Q: What is the target, and where does the binder sit?

A: It is ATP synthase subunit delta from Fructilactobacillus, or possibly one domain of it. The binder, a nanobody, sits against a mostly helical surface edged by loops.

Q: The target sequence is: MSLTKLDVAKRYSKALYEALASDNEVDTAKAELNALQEVLRADPELEIALSGVALDGKQKESLLNPLVASVSSQYVKNLINMLFEYHRINDLGAVIDEFNNLYNEKHGIVKAEATTAIPLSHTEKDNLAKSFGKRINAKKVELSTKNNPDIIGGVILRSSDVVFDGSIRTKIEQVKRLLLK

The starting nanobody is: QVQLQESGGGLVQAGESLRLSCAASGGTISDYGLGWFRQAPGKEREFVASIVGKRDTTYAMDFVKGRFTISRDNSKNTLYLQMNSLKPEDTAVYYCAAAIVPLNLRTESSYDYWGQGTQVTVSS

Here is the predicted structure of the unmutated complex.
Amino acid sequence: MSLTKLDVAKRYSKALYEALASDNEVDTAKAELNALQEVLRADPELEIALSGVALDGKQKESLLNPLVASVSSQYVKNLINMLFEYHRINDLGAVIDEFNNLYNEKHGIVKAEATTAIPLSHTEKDNLAKSFGKRINAKKVELSTKNNPDIIGGVILRSSDVVFDGSIRTKIEQVKRLLLK
Amino acid sequence: QVQLQESGGGLVQAGESLRLSCAASGGTISDYGLGWFRQAPGKEREFVASIVGKRDTTYAMDFVKGRFTISRDNSKNTLYLQMNSLKPEDTAVYYCAAAIVPLNLRTESSYDYWGQGTQVTVSS
């Protein structure tokens, strides 16, 4: 039975994290993995070329070698080579995503998105992150923001497990349903 | 999904040799990390040897190092364990196993597919 892309990514990321943690190299490797992910995002044709059928093995290795050389961690080098050798190089981005999820879980970091009608100031963003962190008992909240005037006012906070909709739009819809009864 | 079948076990005298084979079907062994385990009567299954990568990087536990050699033949889709200088304590059921993620291959839980095992009995 084939594993899903997510299942494979979870297994690779867990193995990578455990190896790095045993040598106290997690933080250094995390920085390299995130830089690597930016390269993949900037050049999506690279992953396609490495995983496709247009290039032969030698041609693929010549594309792979600079990628491996760009990182100093031997564990990250081994990850890249193993994914390539086992025909999973197109999973590298997902492995990095799952590694970051595991890192955040181990360090009590919660990623959340705040949707507001108008842009938040730096101070407002910081205060919201602290307030939300206290509400969900997180060690740290990494808050991204986006604007949607359609909510009219208030804030919608979304994390992987929790949605808190404190928008004015939602309160208006609730009142509207009561009046239309 | 790969299926694994061991063969080549049997009864031998101490000091003799056996070669175990593990034939794969439904999948290609070069896509997996591969290993041999054994389980003696009344004991937990223990790791013996592994092989990984296109250069056939191998590792074997100290209790068999120098006596057991893991190898594979990708053209026959078959994994091997050559067991030389056999001892009565090598008596066990031997299992081959394949790992989709070829990391941490000394750990039983890293392996996804297992053969049914072949009995090796070494008399003194």
């Amino acid at each position: 039975m084939s594993l899903t892309k997510l299942d494979v990514a979870k297994r690779y990321s867990k193995a990578l994290y455990e190896a790095l943690a045993s040598d106290n190299e997690v933080d250094t490797a995390k920085a390299e993995l995130n830089a690597l992910q930016e390269v993949l995002r900037a050049d999506p044709e690279l992953e396609i070329a490495l995983s496709g059928v247009a290039l032969d093995g030698k041609q693929k290795e010549s594309l792979l070698n600079p990628l491996v050389a760009s990182v100093s961690s031997q564990y990250v080098k081994n990850l890249i080579n193993m994914l390539f050798e086992y025909h999973r190089i197109n999973d590298l981005g997902a492995v990095i995503d799952e590694f970051n999820n595991l890192y955040n879980e181990k360090h009590g970091i919660v990623k959340a998105e705040a949707t507001t009608a108008i842009p938040l100031s730096h101070t407002e963003k910081d205060n919201l992150a602290k307030s939300f962190g206290k509400r969900i008992n997180a060690k740290k909240v990494e808050l991204s923001t986006k604007n949607n005037p359609d909510i009219i006012g208030g804030v919608i906070l979304r994390s992987s497990d929790v949605v808190f909709d404190g928008s004015i739009r939602t309160k208006i819809e609730q009142v509207k349903r009561l009046l239309l009864k | 999904q790969v299926q694994l079948q061991e063969s080549g076990g049997g009864l031998v005298q101490a000091g003799e040799s056996l070669r175990l084979s593990c034939a794969a079907s439904g999948g290609t062994i070069s896509d997996y990390g591969l290993g041999w385990f054994r389980q003696a009567p009344g004991k937990e299954r223990e790791f013996v040897a592994s092989i990984v990568g296109k250069r056939d990087t191998t590792y074997a536990m100290d209790f068999v190092k120098g006596r057991f050699t893991i190898s594979r033949d990708n053209s026959k889709n078959t994994l091997y364990l050559q067991m030389n200088s056999l001892k009565p304590e090598d008596t066990a059921v031997y299992y081959c196993a394949a790992a989709i993620v070829p990391l941490n291959l000394r750990t039983e839980s890293s392996y996804d597919y297992w053969g049914q095992g072949t009995q090796v009995t070494v008399s003194s």

How do they meet?

A: The binder's CDR3 supplies most contacts: residues 100 to 103 lie against the target's Leu3, Arg11, Tyr12, Ala15, Met82 and Tyr86, and Asp112 forms a salt bridge with target Arg11. CDR2 also reaches target Met82 and Tyr86. Numbering is sequential along each chain, not an antibody scheme. All structures and effects here are computed, and none is confirmed by experiment.

Q: Each mutant is built on the best design so far and compared with it. What does Gly33Arg do in CDR1?

A: The predicted effect is strongly negative. Gly33 only grazes target Tyr86, and the mutant cannot be placed reliably on the target. There may be no room for a long, charged side chain.

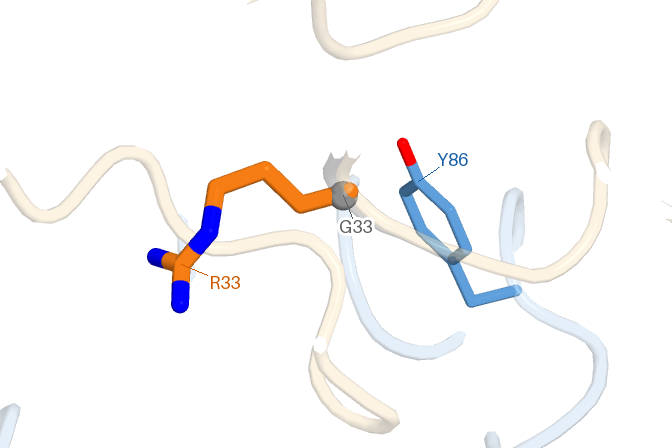
Gly33Arg overlaid on the earlier pose near target Tyr86, with the old residue gray, the new one orange and target residues blue. Dashes in these pictures mark polar contacts in a single prediction; the text counts only contacts that most of the models share.

Q: And Leu103Phe, in CDR3?

A: This has a negative predicted effect. Leucine nestles against target Tyr12, Ala15 and Met82, whereas phenylalanine leaves the binding mode uncertain. Both are hydrophobic, so the rigid ring's size or shape is the likely problem.

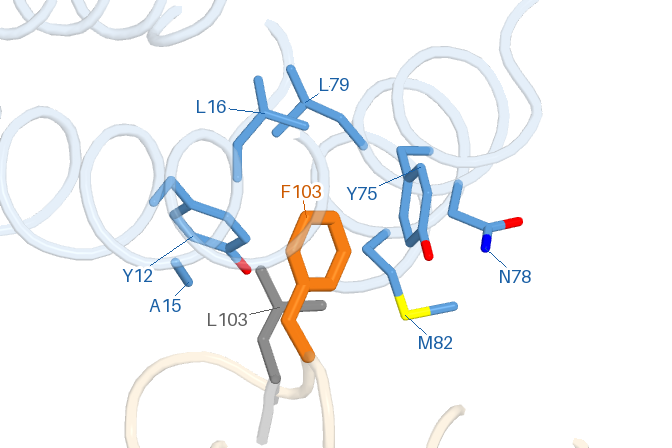
Leu103Phe among target Tyr12, Ala15, Leu79 and Met82.

Q: What about Gly53Ser, in CDR2?

A: The prediction is negative. The backbone of Gly53 hydrogen-bonds to target Tyr86, and with serine no dependable pose emerges. Even a small side chain might crowd that approach or restrict the loop's shape.

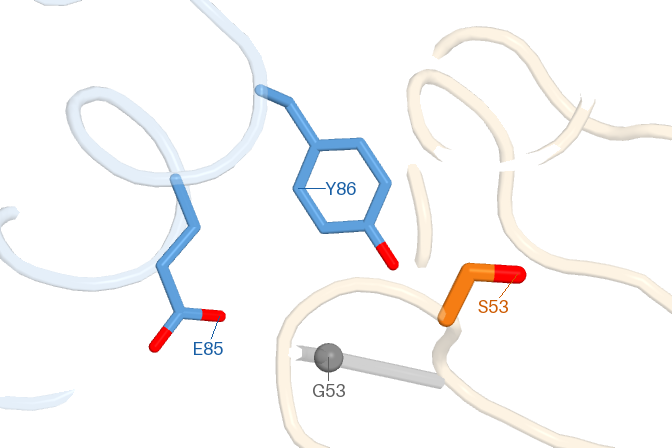
Gly53Ser overlaid on the earlier pose beside target Glu85 and Tyr86.

Q: How does Tyr113Leu fare in CDR3?

A: Its predicted effect is neutral, and it is not kept. Either side chain just brushes target Met1, suggesting a peripheral position. Binder Pro102 loses its contact with target Tyr12 at no evident cost.

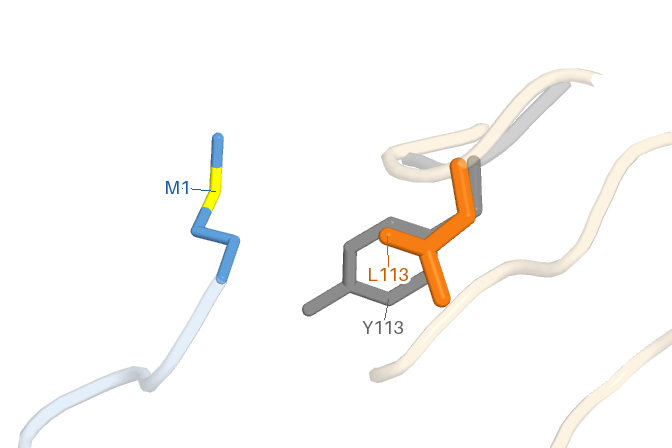
Tyr113Leu near target Met1.

Q: What happens with Leu103Met?

A: The predicted effect is negligible, so leucine stays. Methionine retains the contacts with target Tyr12 and Ala15 but drops Met82. A flexible hydrophobic chain seems to adapt where phenylalanine's ring does not.

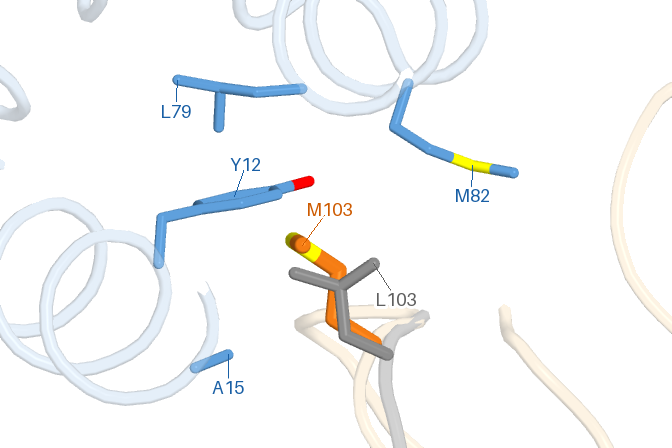
Leu103Met among target Tyr12, Ala15, Leu79 and Met82.

Q: And Ser30Gly, in CDR1?

A: The predicted effect is positive, making this mutant the best design so far. Serine and glycine both have only marginal contact with target Tyr86, so the contacts do not explain the gain. Extra backbone freedom is one possibility.

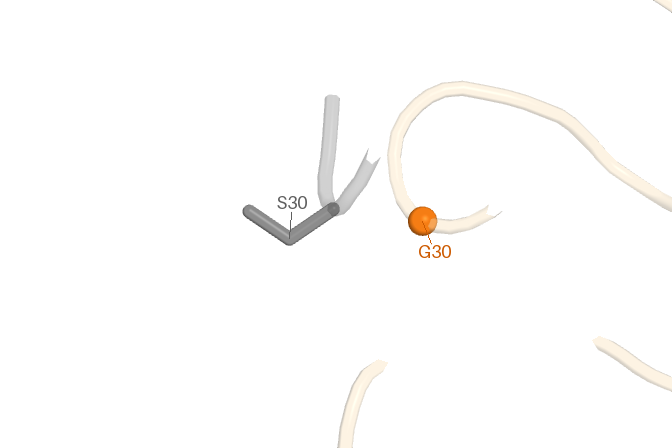
Ser30Gly, with no target residue close enough to be drawn.

Q: What does Asn104Phe do in CDR3?

A: It has a strongly negative predicted effect. Asparagine lies lightly against target Ala15 and Ala19, while the mutant finds no convincing pose. The ring may be too bulky this close to the helix, or the asparagine's polar group may be missed.

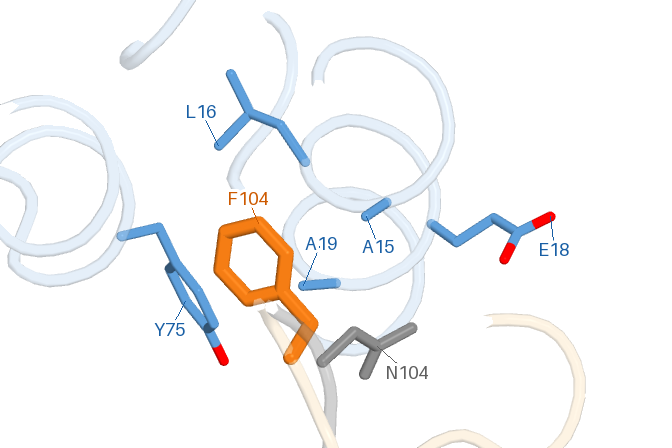
Asn104Phe near target Ala15, Glu18 and Ala19.

Q: What about Ser110Asn, further along that loop?

A: Here the predicted effect is positive, and the substitution is carried forward alongside Gly30. Serine has no consistent target contact, but the longer asparagine just reaches target Arg11, Ala15 and Glu18. Binder Asn104 also settles against target Ala15 and Ala19, although the backbone of binder Tyr32 loses a hydrogen bond to target Tyr86. The benefit may come from better seating of CDR3 along the helix.

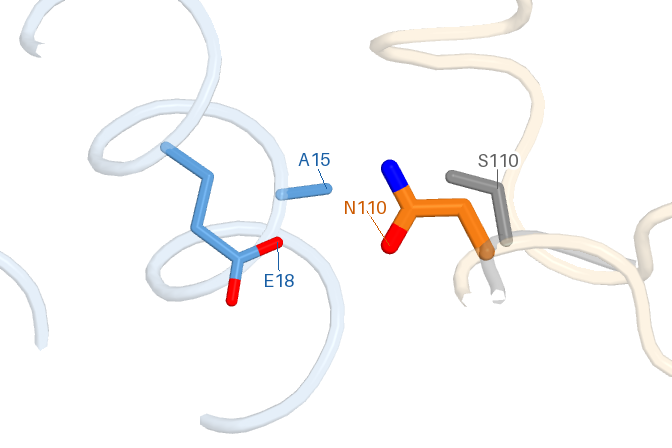
Ser110Asn beside target Ala15 and Glu18.

Q: How does Val101Ala fare in CDR3?

A: The effect is predicted to be positive, and Ala101 joins Gly30 and Asn110 in the best design so far. Alanine keeps valine's contacts with target Arg11 and Tyr12. Binder Ile100 now reaches target Arg11, Asn110 hydrogen-bonds to target Lys14, and Tyr32 regains its bond to target Tyr86, while Asn104 loses one to the backbone of target Ala15. A smaller side chain plausibly lets the loop sit closer.

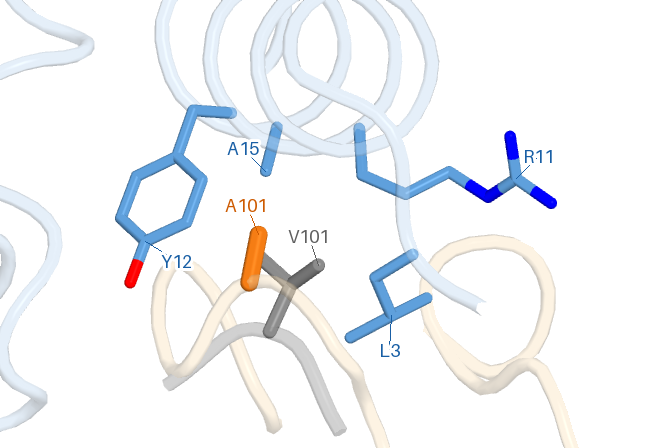
Val101Ala beside target Leu3, Arg11, Tyr12 and Ala15.

Q: And Leu103Asp?

A: The predicted effect is strongly negative. In the best design so far, leucine touches target Tyr12, Ala15, Leu79 and Met82; with aspartate, the pose becomes unreliable. Burying a charge in this hydrophobic patch would strip away its water with little in return.

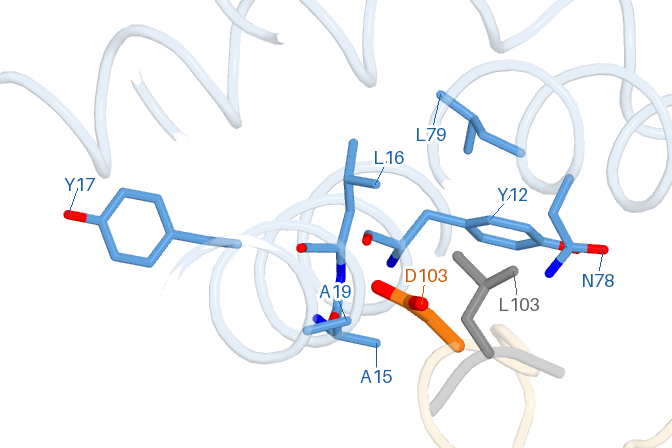
Leu103Asp overlaid on the earlier pose near target Tyr12, Ala15, Leu16 and Leu79.

Q: What does Ala101Ile do?

A: Its predicted effect is negative. Isoleucine still meets target Arg11 and Tyr12, but binder Ile100 loses target Arg11, and binder Asn110 loses both its bond to target Lys14 and its contact with Ala15. As with valine, a branched side chain seems to hold its neighbors away from the helix.

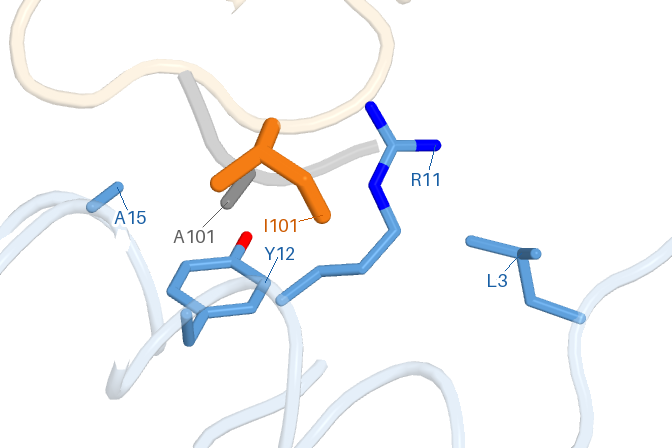
Ala101Ile beside target Leu3, Arg11, Tyr12 and Ala15.

Q: What about Ile100Met, next door?

A: The prediction comes out negative. Methionine keeps target Arg11 but trades Leu3 for Val8. Binder Leu103 gains target Leu16 and Ser109 bonds to target Glu18, yet Pro102 loses target Met82, Asn104 loses target Ala15, and Asn110 loses its bond to target Lys14. The loop appears to shift into a poorer overall fit.

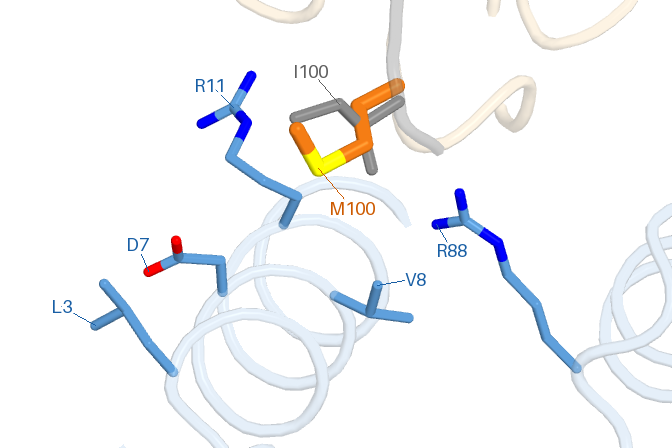
Ile100Met near target Leu3, Val8 and Arg11.

Q: And Ala101Asn?

A: This substitution has a strongly negative predicted effect. Alanine fits against target Arg11 and Tyr12, but the asparagine mutant has no trustworthy pose. Since valine and isoleucine both preserve those contacts, polarity probably adds to the cost of size.

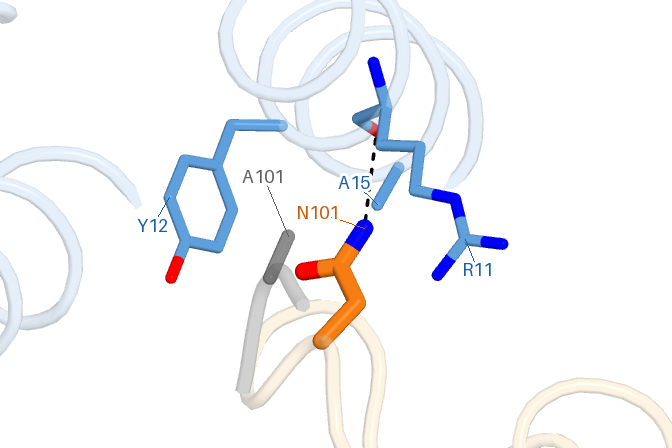
Ala101Asn near target Arg11, Tyr12 and Ala15.

Q: What happens with Leu103Arg?

A: The predicted effect is strongly negative. Leucine's fit against target Tyr12, Ala15, Leu79 and Met82 gives way to an uncertain placement. Taken with aspartate, this suggests that the patch rejects charge of either sign.

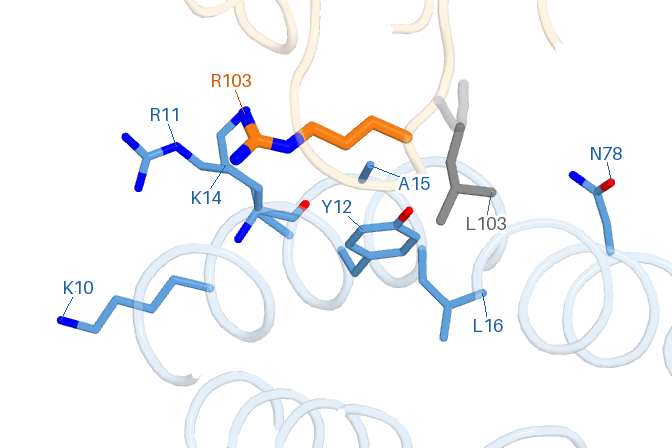
Leu103Arg overlaid on the earlier pose near target Arg11, Tyr12, Ala15 and Leu16.

Q: How does Pro102Arg fare in CDR3?

A: A strongly negative effect is predicted. Proline rests against target Tyr12, Met82 and Tyr86; arginine keeps the latter two and hydrogen-bonds to Tyr12. Binder Asn104 and Ser109 also gain hydrogen bonds, but Leu103 loses target Ala15 and Tyr32 loses its bond to target Tyr86. The added bonds probably cannot make up for replacing a compact, loop-stiffening ring with a charge in hydrophobic surroundings.

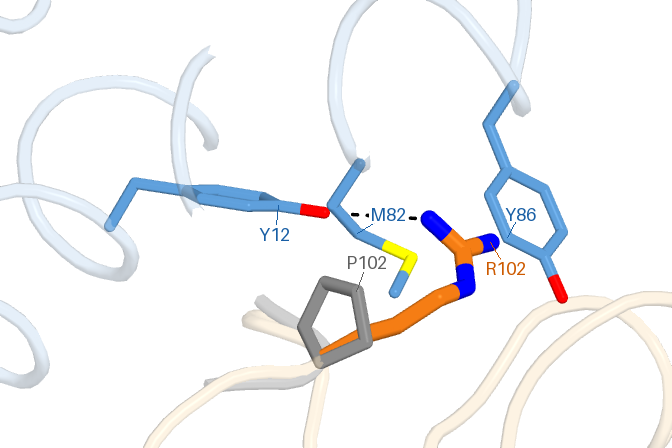
Pro102Arg among target Tyr12, Met82 and Tyr86.

Q: And Tyr32Asn, in CDR1?

A: The predicted effect is neutral, and tyrosine is retained. The backbone hydrogen bond to target Tyr86 fades to a glancing contact, so neither that bond nor the binder's aromatic ring appears essential.

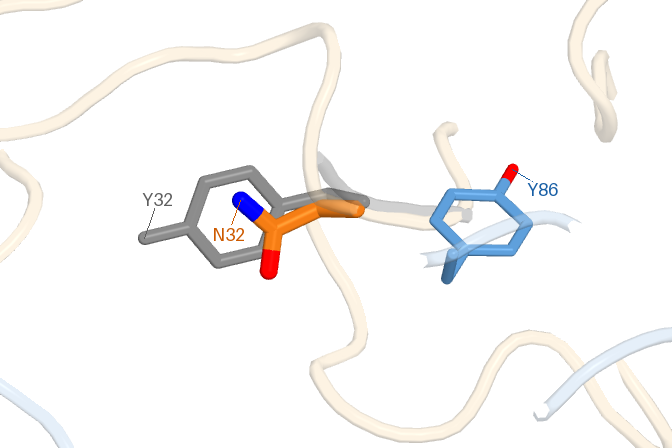
Tyr32Asn near target Tyr86.

Q: What does Ile100Glu do?

A: Its predicted effect is strongly negative. Isoleucine lies against target Leu3 and Arg11, while glutamate touches Met1 and forms a salt bridge with Arg11. Binder Leu103 and Asn104 find new partners, but Tyr32 and Pro102 lose their links to target Tyr86, and Asn104 loses target Ala15. The salt bridge apparently fails to repay the lost hydrophobic fit. Both substitutions at this position give up target Leu3.

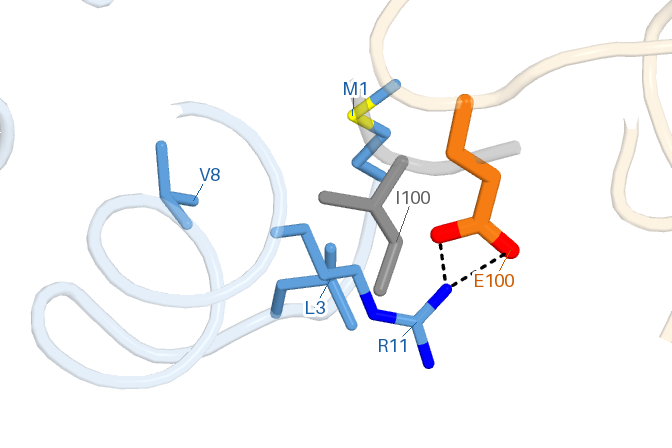
Ile100Glu near target Met1, Leu3, Val8 and Arg11.

Q: Which design is best overall?

A: The one combining Ser30Gly, Val101Ala and Ser110Asn. Relative to the start, the predicted effect is strongly positive, and the interface is modelled with confidence.

Its sequence is: QVQLQESGGGLVQAGESLRLSCAASGGTIGDYGLGWFRQAPGKEREFVASIVGKRDTTYAMDFVKGRFTISRDNSKNTLYLQMNSLKPEDTAVYYCAAAIAPLNLRTESNYDYWGQGTQVTVSS

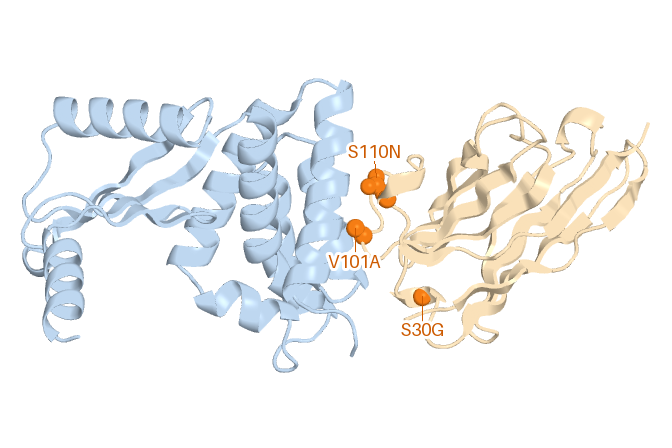
The final complex, with the target pale blue, the binder pale orange and the substituted positions as orange spheres.

Q: What does this target want from a binder?

A: The predictions favor a closely fitting, nonpolar CDR3 core. Binder Ile100 covers target Leu3 and Arg11, a small Ala101 fits against target Arg11 and Tyr12, and Pro102 meets target Tyr12, Met82 and Tyr86. Position 103 suits leucine, or about equally methionine, in the patch formed by target Tyr12, Ala15, Leu79 and Met82.

Around that core, they favor polar partners for the target's charged residues. In the final model, binder Asn110 hydrogen-bonds to target Lys14 and Glu18, Ser109 bonds to target Lys14, and Asp112 pairs with target Arg11. Near target Tyr86, glycine is preferred to the alternatives tried at binder positions 30, 33 and 53, while positions 32 and 113 each tolerate a substitution.

They disfavor charge at binder positions 100, 102 and 103, larger or polar side chains at 101, and phenylalanine at 103 or 104. A new hydrogen bond or salt bridge is not predicted to help when it comes at the expense of the core's fit.